# A helical minibinder against a Clostridium DUF3888 protein

The starting design was a 66-residue minibinder that laid two helices against its target, a DUF3888 domain-containing protein from Clostridium. All structures and binding outcomes described here were predicted by computer, and none was measured.

Target sequence: MKQPSKIEQPQLTENSREVIYKDMVISLLIPYMQKEINNYYKEYLTELPIIFPYSVDIVNVERQGGSGYLIRLEVIAHPFVGPINTVGDDRIIIETGAFGSVKIIKFEHIKSYQLPWNWQHIIKKPY

Starting binder sequence: DKREKARRAIEREIEIHELVADILREMIAQIDASGADMSELRATLAGNLELTEAYIRQLRRMLRQL

This is the structural model for those sequences.
Amino acid sequence: MKQPSKIEQPQLTENSREVIYKDMVISLLIPYMQKEINNYYKEYLTELPIIFPYSVDIVNVERQGGSGYLIRLEVIAHPFVGPINTVGDDRIIIETGAFGSVKIIKFEHIKSYQLPWNWQHIIKKPY
Amino acid sequence: DKREKARRAIEREIEIHELVADILREMIAQIDASGADMSELRATLAGNLELTEAYIRQLRRMLRQL
């Protein structure tokens, strides 16, 4: 005696609550990260590279002691110019608190990528 | 098609952050209308709005250069 399958498998893999929350967090924080990226690259490039939420990897998330709402996020950002020409890998440590406060704790440039020949004109000096 | 894919991605990011900016403006307006002393929260929201607007401007510049 077979029952028809009533289990409609939800699409949890890419729509899991954790993935959705991660995407929301990165999207809201990206303007703060973009400011730090601009601050670093303005000395080296005539065009400031952009990050998108999908070009940011979360490396660590940790609740800080003393406050229930202080959370530290560590990411690697992959800023790019033009049609996805990555210019570097940059570590950013971000601290969020109650009421939407955001503080950039650290910016660290890790790696520089060689740009294609048709983009090398934007380099003011080696980085 | 890579150029078109990039254009669509930039346009989507603009739409998302325009919505975020609208929400921030409404929250600030509600604080101002309330008369409550919420100066720290208001300053945080205003800072968030300024950075969001700057990001949108940077995205629009990139969109024009595609």

On the binder's first helix, A9, I10 and E13 gathered around target loop residue F52, while H17 and V20 met a target helix at S27, L28 and P31. On the second, N48, L51, Y55 and Q58 followed the target's helical surface from I30 to N38, and L59 and M62 rested on target I50.

## The target loop around F52 and the neighboring helix

The first variant carried M62→W, and predicted binding improved over the starting design. The methionine had touched target I50 and F80; tryptophan kept both and added F52, suggesting that a broad ring covered this hydrophobic patch better. Elsewhere, binder E13 gained a hydrogen bond to target S27, L59 reached target F52, and Y55 replaced Q58 against target I50. This variant became the current lead.

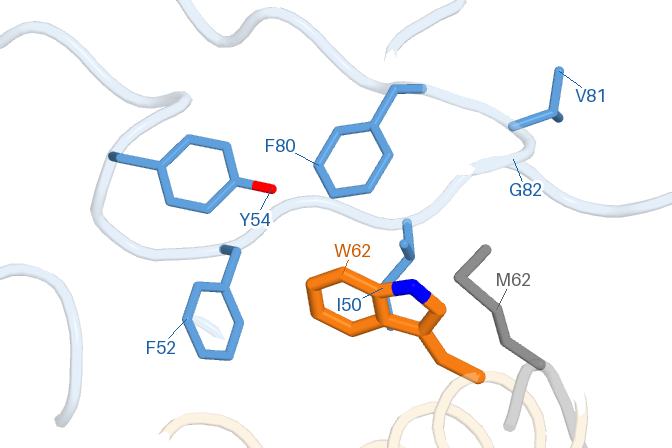
M62→W beside target I50, F52 and F80, with the old side chain gray, the new one orange and target residues blue. Here and below, any dashes link polar atoms that lie close in one sampled model; the text goes by what most predictions agree on, which may be fewer bonds.

With H17→Q in place, modelled binding was weaker than for the current lead. Glutamine preserved the hydrogen bond to the backbone of target S27 but gave up the packing against target P31, and binder W62 shifted from target F52 to G82. The flat histidine ring may have supplied a fit against proline that the hydrogen bond alone could not replace.

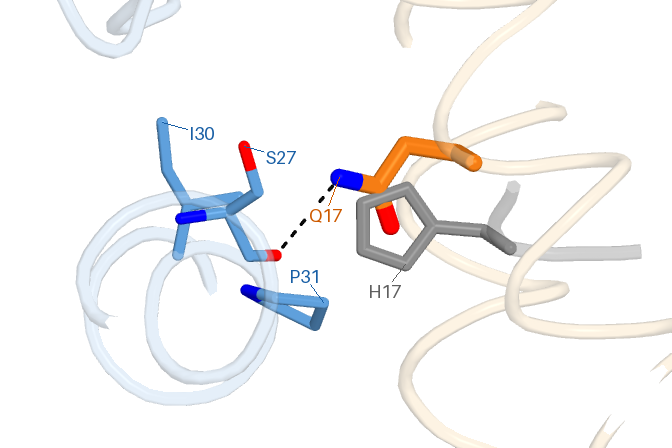
H17→Q beside target S27, I30 and P31.

When the binder acquired V20→I, the complex was predicted to be less stable. Valine had only grazed target L28, whereas isoleucine packed against it. Binder W62 also picked up target G82, but E13 lost its hydrogen bond to target S27. The extra bulk may have nudged the helix, so valine stayed.

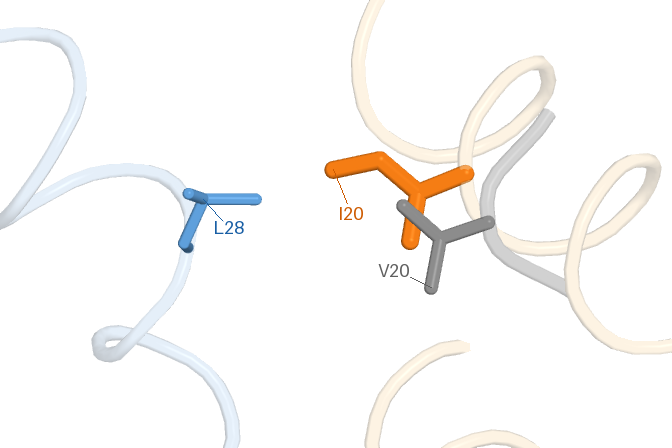
V20→I beside target L28.

For binding to the target, L59→W was computed to be strongly unfavorable. Leucine had lain against target F52, and with tryptophan the binder could not be placed reliably. The large ring probably lacked room beside the loop.

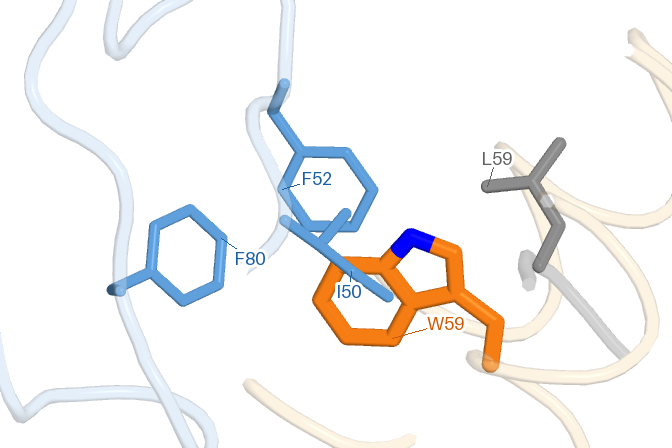
L59→W beside target I50, F52 and F80.

## Between target P31 and I51, and the surrounding rim

The next entry was Y55→T/L59→F, and predicted binding deteriorated sharply relative to the current lead. Tyrosine had packed against target I30, P31, Q34 and I50 while hydrogen bonding to the backbone of target I51. The variant had no dependable binding mode. Threonine was probably too short to bridge helix and loop, although either mutation could have been responsible.

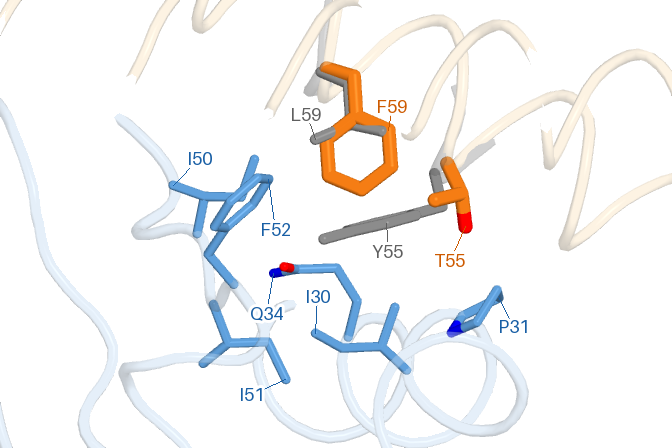
Y55→T/L59→F laid onto the earlier design's pose, with target I30, P31, Q34 and I50 to F52.

With Y55→W/Q58→I in place, binding was expected to be far weaker. No trustworthy arrangement of the complex emerged. Binder Q58 had touched target Q34 and hydrogen bonded to target N38, a bond that an isoleucine side chain cannot make. That cost could not be separated from the cost of replacing the tyrosine.

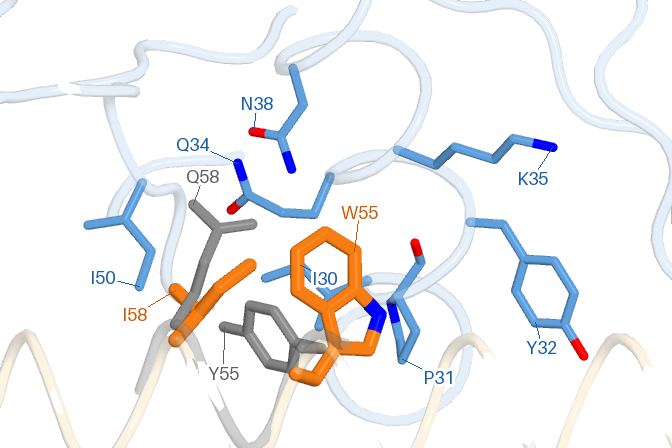
Y55→W/Q58→I laid onto the earlier design's pose, with target P31, Q34, N38 and I50.

Giving the binder L59→R made the modelled complex much less stable. In place of leucine's contact with target F52, there was only an uncertain placement. A charge would be costly to bury here, and the result with tryptophan also pointed to a preference for a modest nonpolar side chain.

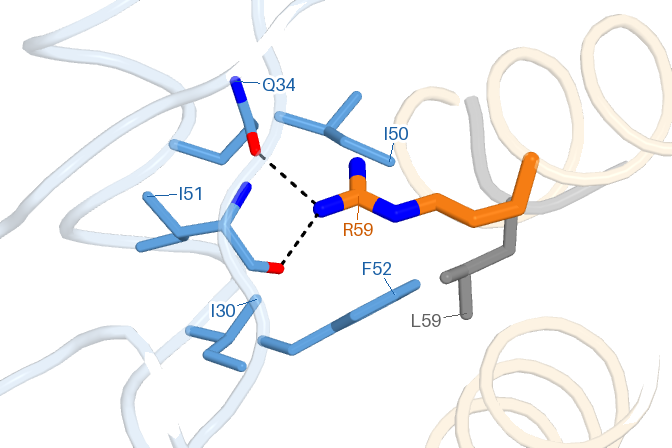
L59→R beside target I30, Q34, I50 and F52.

I16→V had no clear effect on predicted binding. Both side chains merely brushed target S27, so removing one carbon apparently cost little. The current lead kept I16.

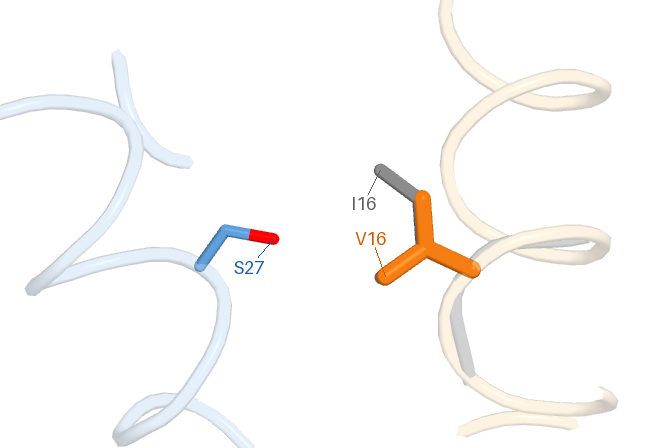
I16→V beside target S27.

For Y55→W alone, computed binding deteriorated greatly, and the binder's position on the target became uncertain. This mutation was therefore damaging even with Q58 intact. Tryptophan is aromatic, but it is wider than tyrosine and lacks the hydroxyl, so it probably could not both fit against target P31 and bond to the backbone of target I51.

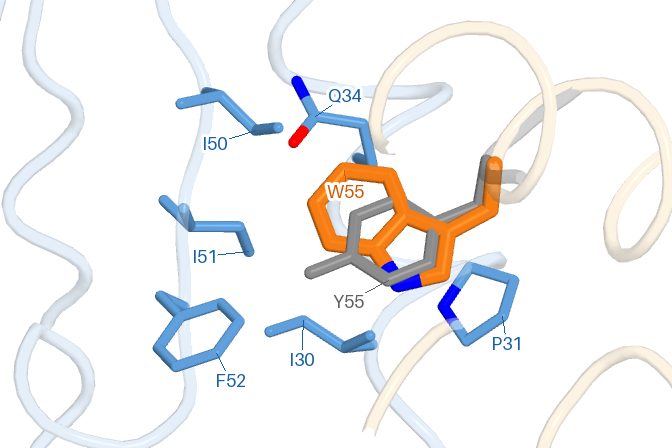
Y55→W laid onto the earlier design's pose, with target I30, P31, Q34 and I51.

With R61→N in place, predicted binding was about the same as for the current lead. Arginine had made only glancing contact with target E47, and asparagine made no consistent contact at all. The opposite charges seemed to contribute little at this stage, and R61 was retained.

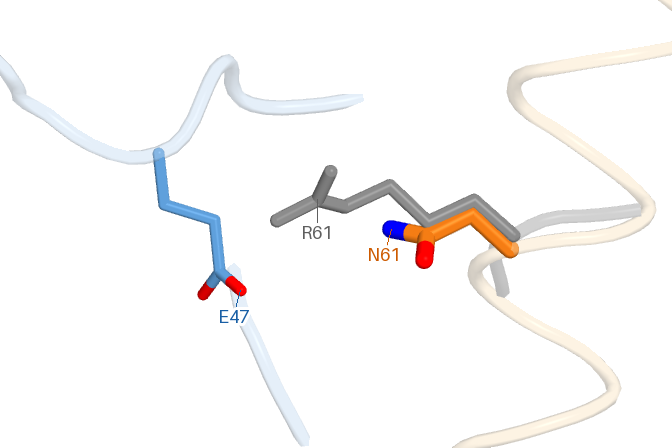
R61→N beside target E47.

Once the binder took on Y55→F/L59→Y, the complex was expected to be far less stable, and its geometry could not be established. Phenylalanine removed the hydroxyl available to the backbone of target I51, while tyrosine added bulk where leucine had met target F52. Either could explain the loss, so the pair did not isolate the value of the hydrogen bond.

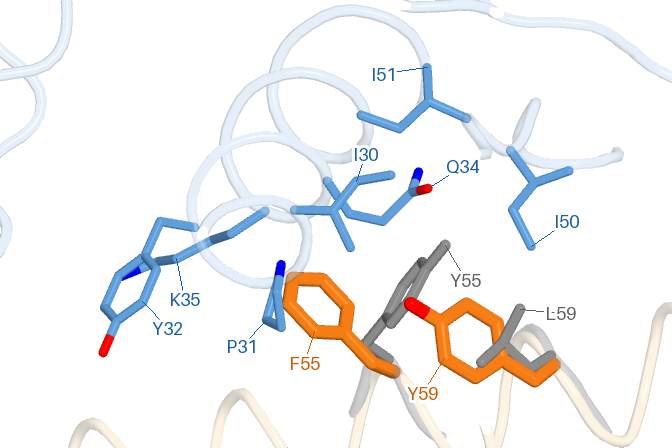
Y55→F/L59→Y laid onto the earlier design's pose, with target P31, Q34, I50 and I51.

## Target tyrosines Y32 and Y54

Against this target, N48→H was predicted to be favorable. Like asparagine, histidine both packed against target Y32 and hydrogen bonded to it. The only added contact was farther along the helix, a hydrogen bond from binder Q58 to the backbone of target P49. A ring may have suited the tyrosine better, though the local contacts did not explain the gain. H48 joined W62 in the current lead.

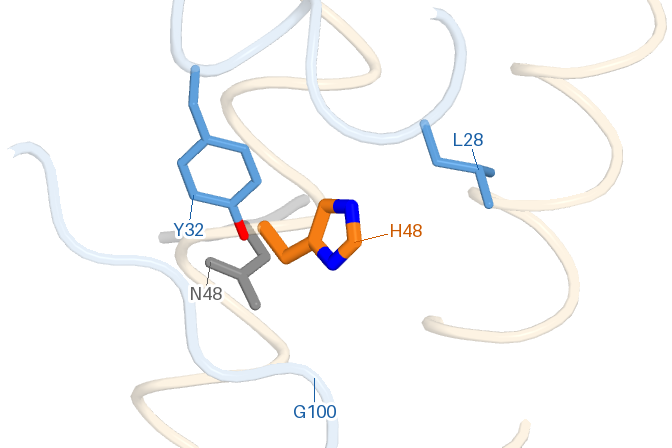
N48→H beside target L28, Y32 and G100.

In the A6→Q variant, modelled binding persisted essentially unchanged. Alanine had no lasting contact with the target, whereas glutamine lay against target Y54 and formed a hydrogen bond to it. Binder E13 meanwhile lost contact with target P53. The changes may have offset each other, or the new bond may have offered little over bonding to water. The mutation was not kept.

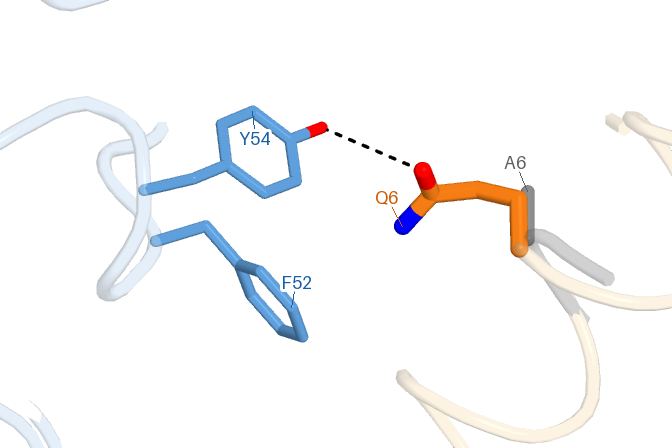
A6→Q beside target F52 and Y54.

With A9→L/E11→R in place, predicted binding was stronger than for the current lead. Alanine had touched only target F52, while leucine spanned target F52 and Y54. Binder position 11 made no steady contact before or after. Added nonpolar coverage was thus a plausible cause, but neither mutation was tested alone.

Several other contacts shifted. Binder K2 reached target P83, I10 met target I50, and Q58 bonded to the backbone of target L48. Binder E13 lost its bond to target S27, and Y55 and L59 drew away from target I50 and F52, respectively. Both mutations were carried forward.

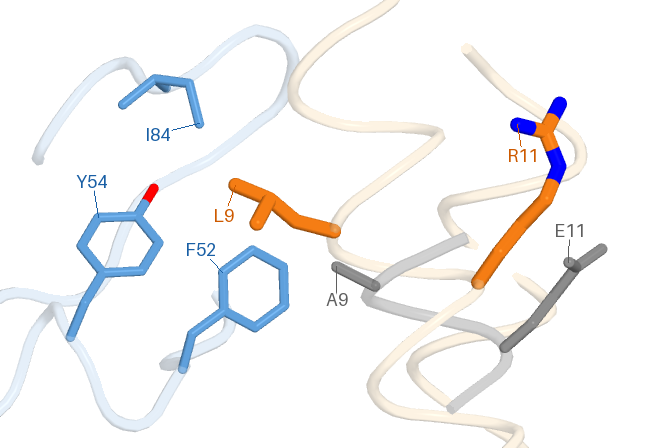
A9→L/E11→R with target F52, Y54 and I84.

## The target helix at Y32 and the loop at F99

When the binder acquired L51→V, the computed complex was much less stable and had no well-defined arrangement. Leucine had nestled among target P31, Y32 and K35. Valine is shorter, branches next to the backbone and is less suited to helices, so it may have failed to fill that space.

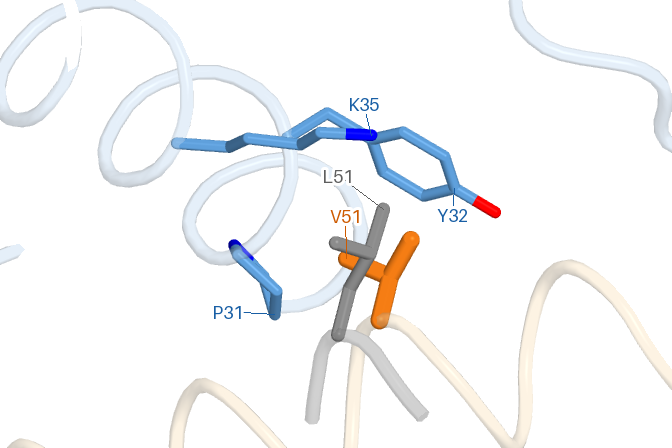
L51→V beside target P31, Y32 and K35.

Y55→Q was strongly unfavorable in the prediction, leaving the binder without a reliable placement. Glutamine can form hydrogen bonds, but it has no ring to set against target I30, P31 and Q34. As with the other replacements here, the likely problem was losing tyrosine's combination of shape and reach to the backbone of target I51.

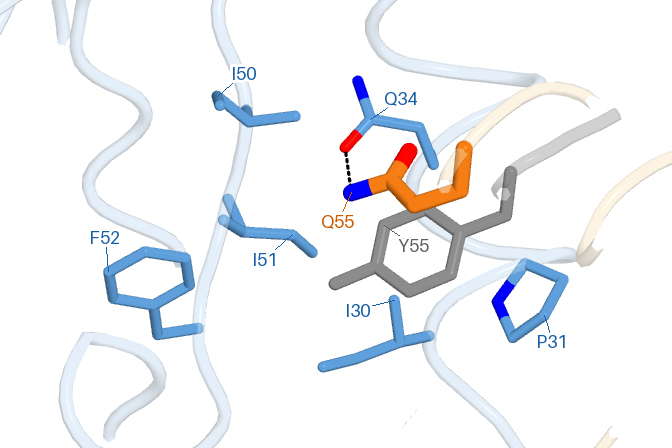
Y55→Q beside target I30, P31, Q34 and I51.

For T44→N, predicted binding improved relative to the current lead. Threonine had only skimmed target Y32, F99, G100 and S101. Asparagine hydrogen bonded to the backbone of target F99 and packed against target G100 and S101, while binder L41 gained contact with target F99. The longer amide apparently reached a backbone that threonine could not engage, and it was kept.

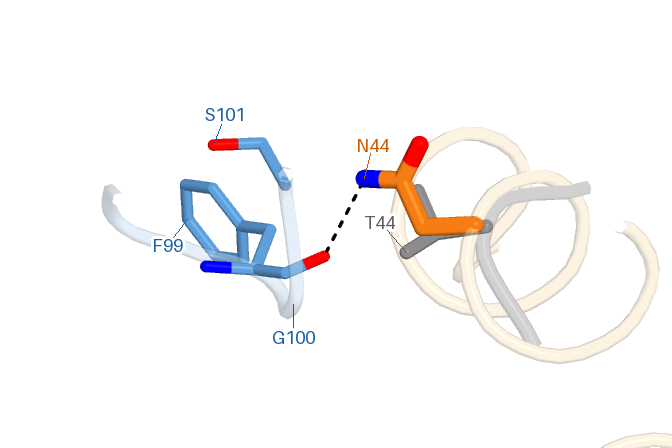
T44→N beside target F99, G100 and S101.

## The whole interface

The best design combined A9→L/E11→R/T44→N/N48→H/M62→W. It was predicted to bind far better than the starting design, and its interface was modelled with confidence.

Final binder sequence: DKREKARRLIRREIEIHELVADILREMIAQIDASGADMSELRANLAGHLELTEAYIRQLRRWLRQL

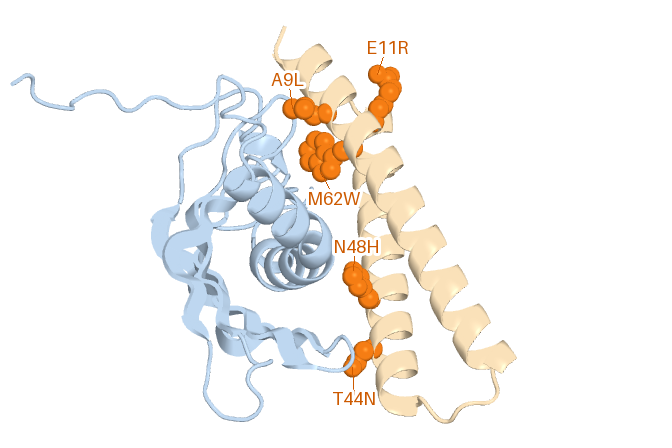
The final complex, with the target pale blue, the binder pale orange and side chains that differ from the start as orange spheres.

The predictions favored a binder centered on leucine at 51 and tyrosine at 55, both covering the target helix near P31, with the tyrosine also bonding to the loop backbone. Binder Q58 added hydrogen bonds to target N38 and the backbone of target L48 and P49.

Around that center, they favored asparagine at 44 for the backbone of target F99, histidine at 48 against target Y32, and tryptophan at 62 on target I50. In the final model, binder H48 directed its hydrogen bond to the backbone of target L28, and W62 had traded target F52 and F80 for E47, V81, G82, W119 and a backbone bond to L48. Leucine at 9 over target F52 and Y54 was favored together with arginine at 11.

The predictions argued most strongly against replacing binder Y55, shortening L51 to valine, or putting a bulky or charged residue at 59. They also preferred histidine to glutamine at 17 and valine to isoleucine at 20, while the mutations tried at 6, 16 and 61 made little difference. An added contact alone was not enough to improve predicted binding.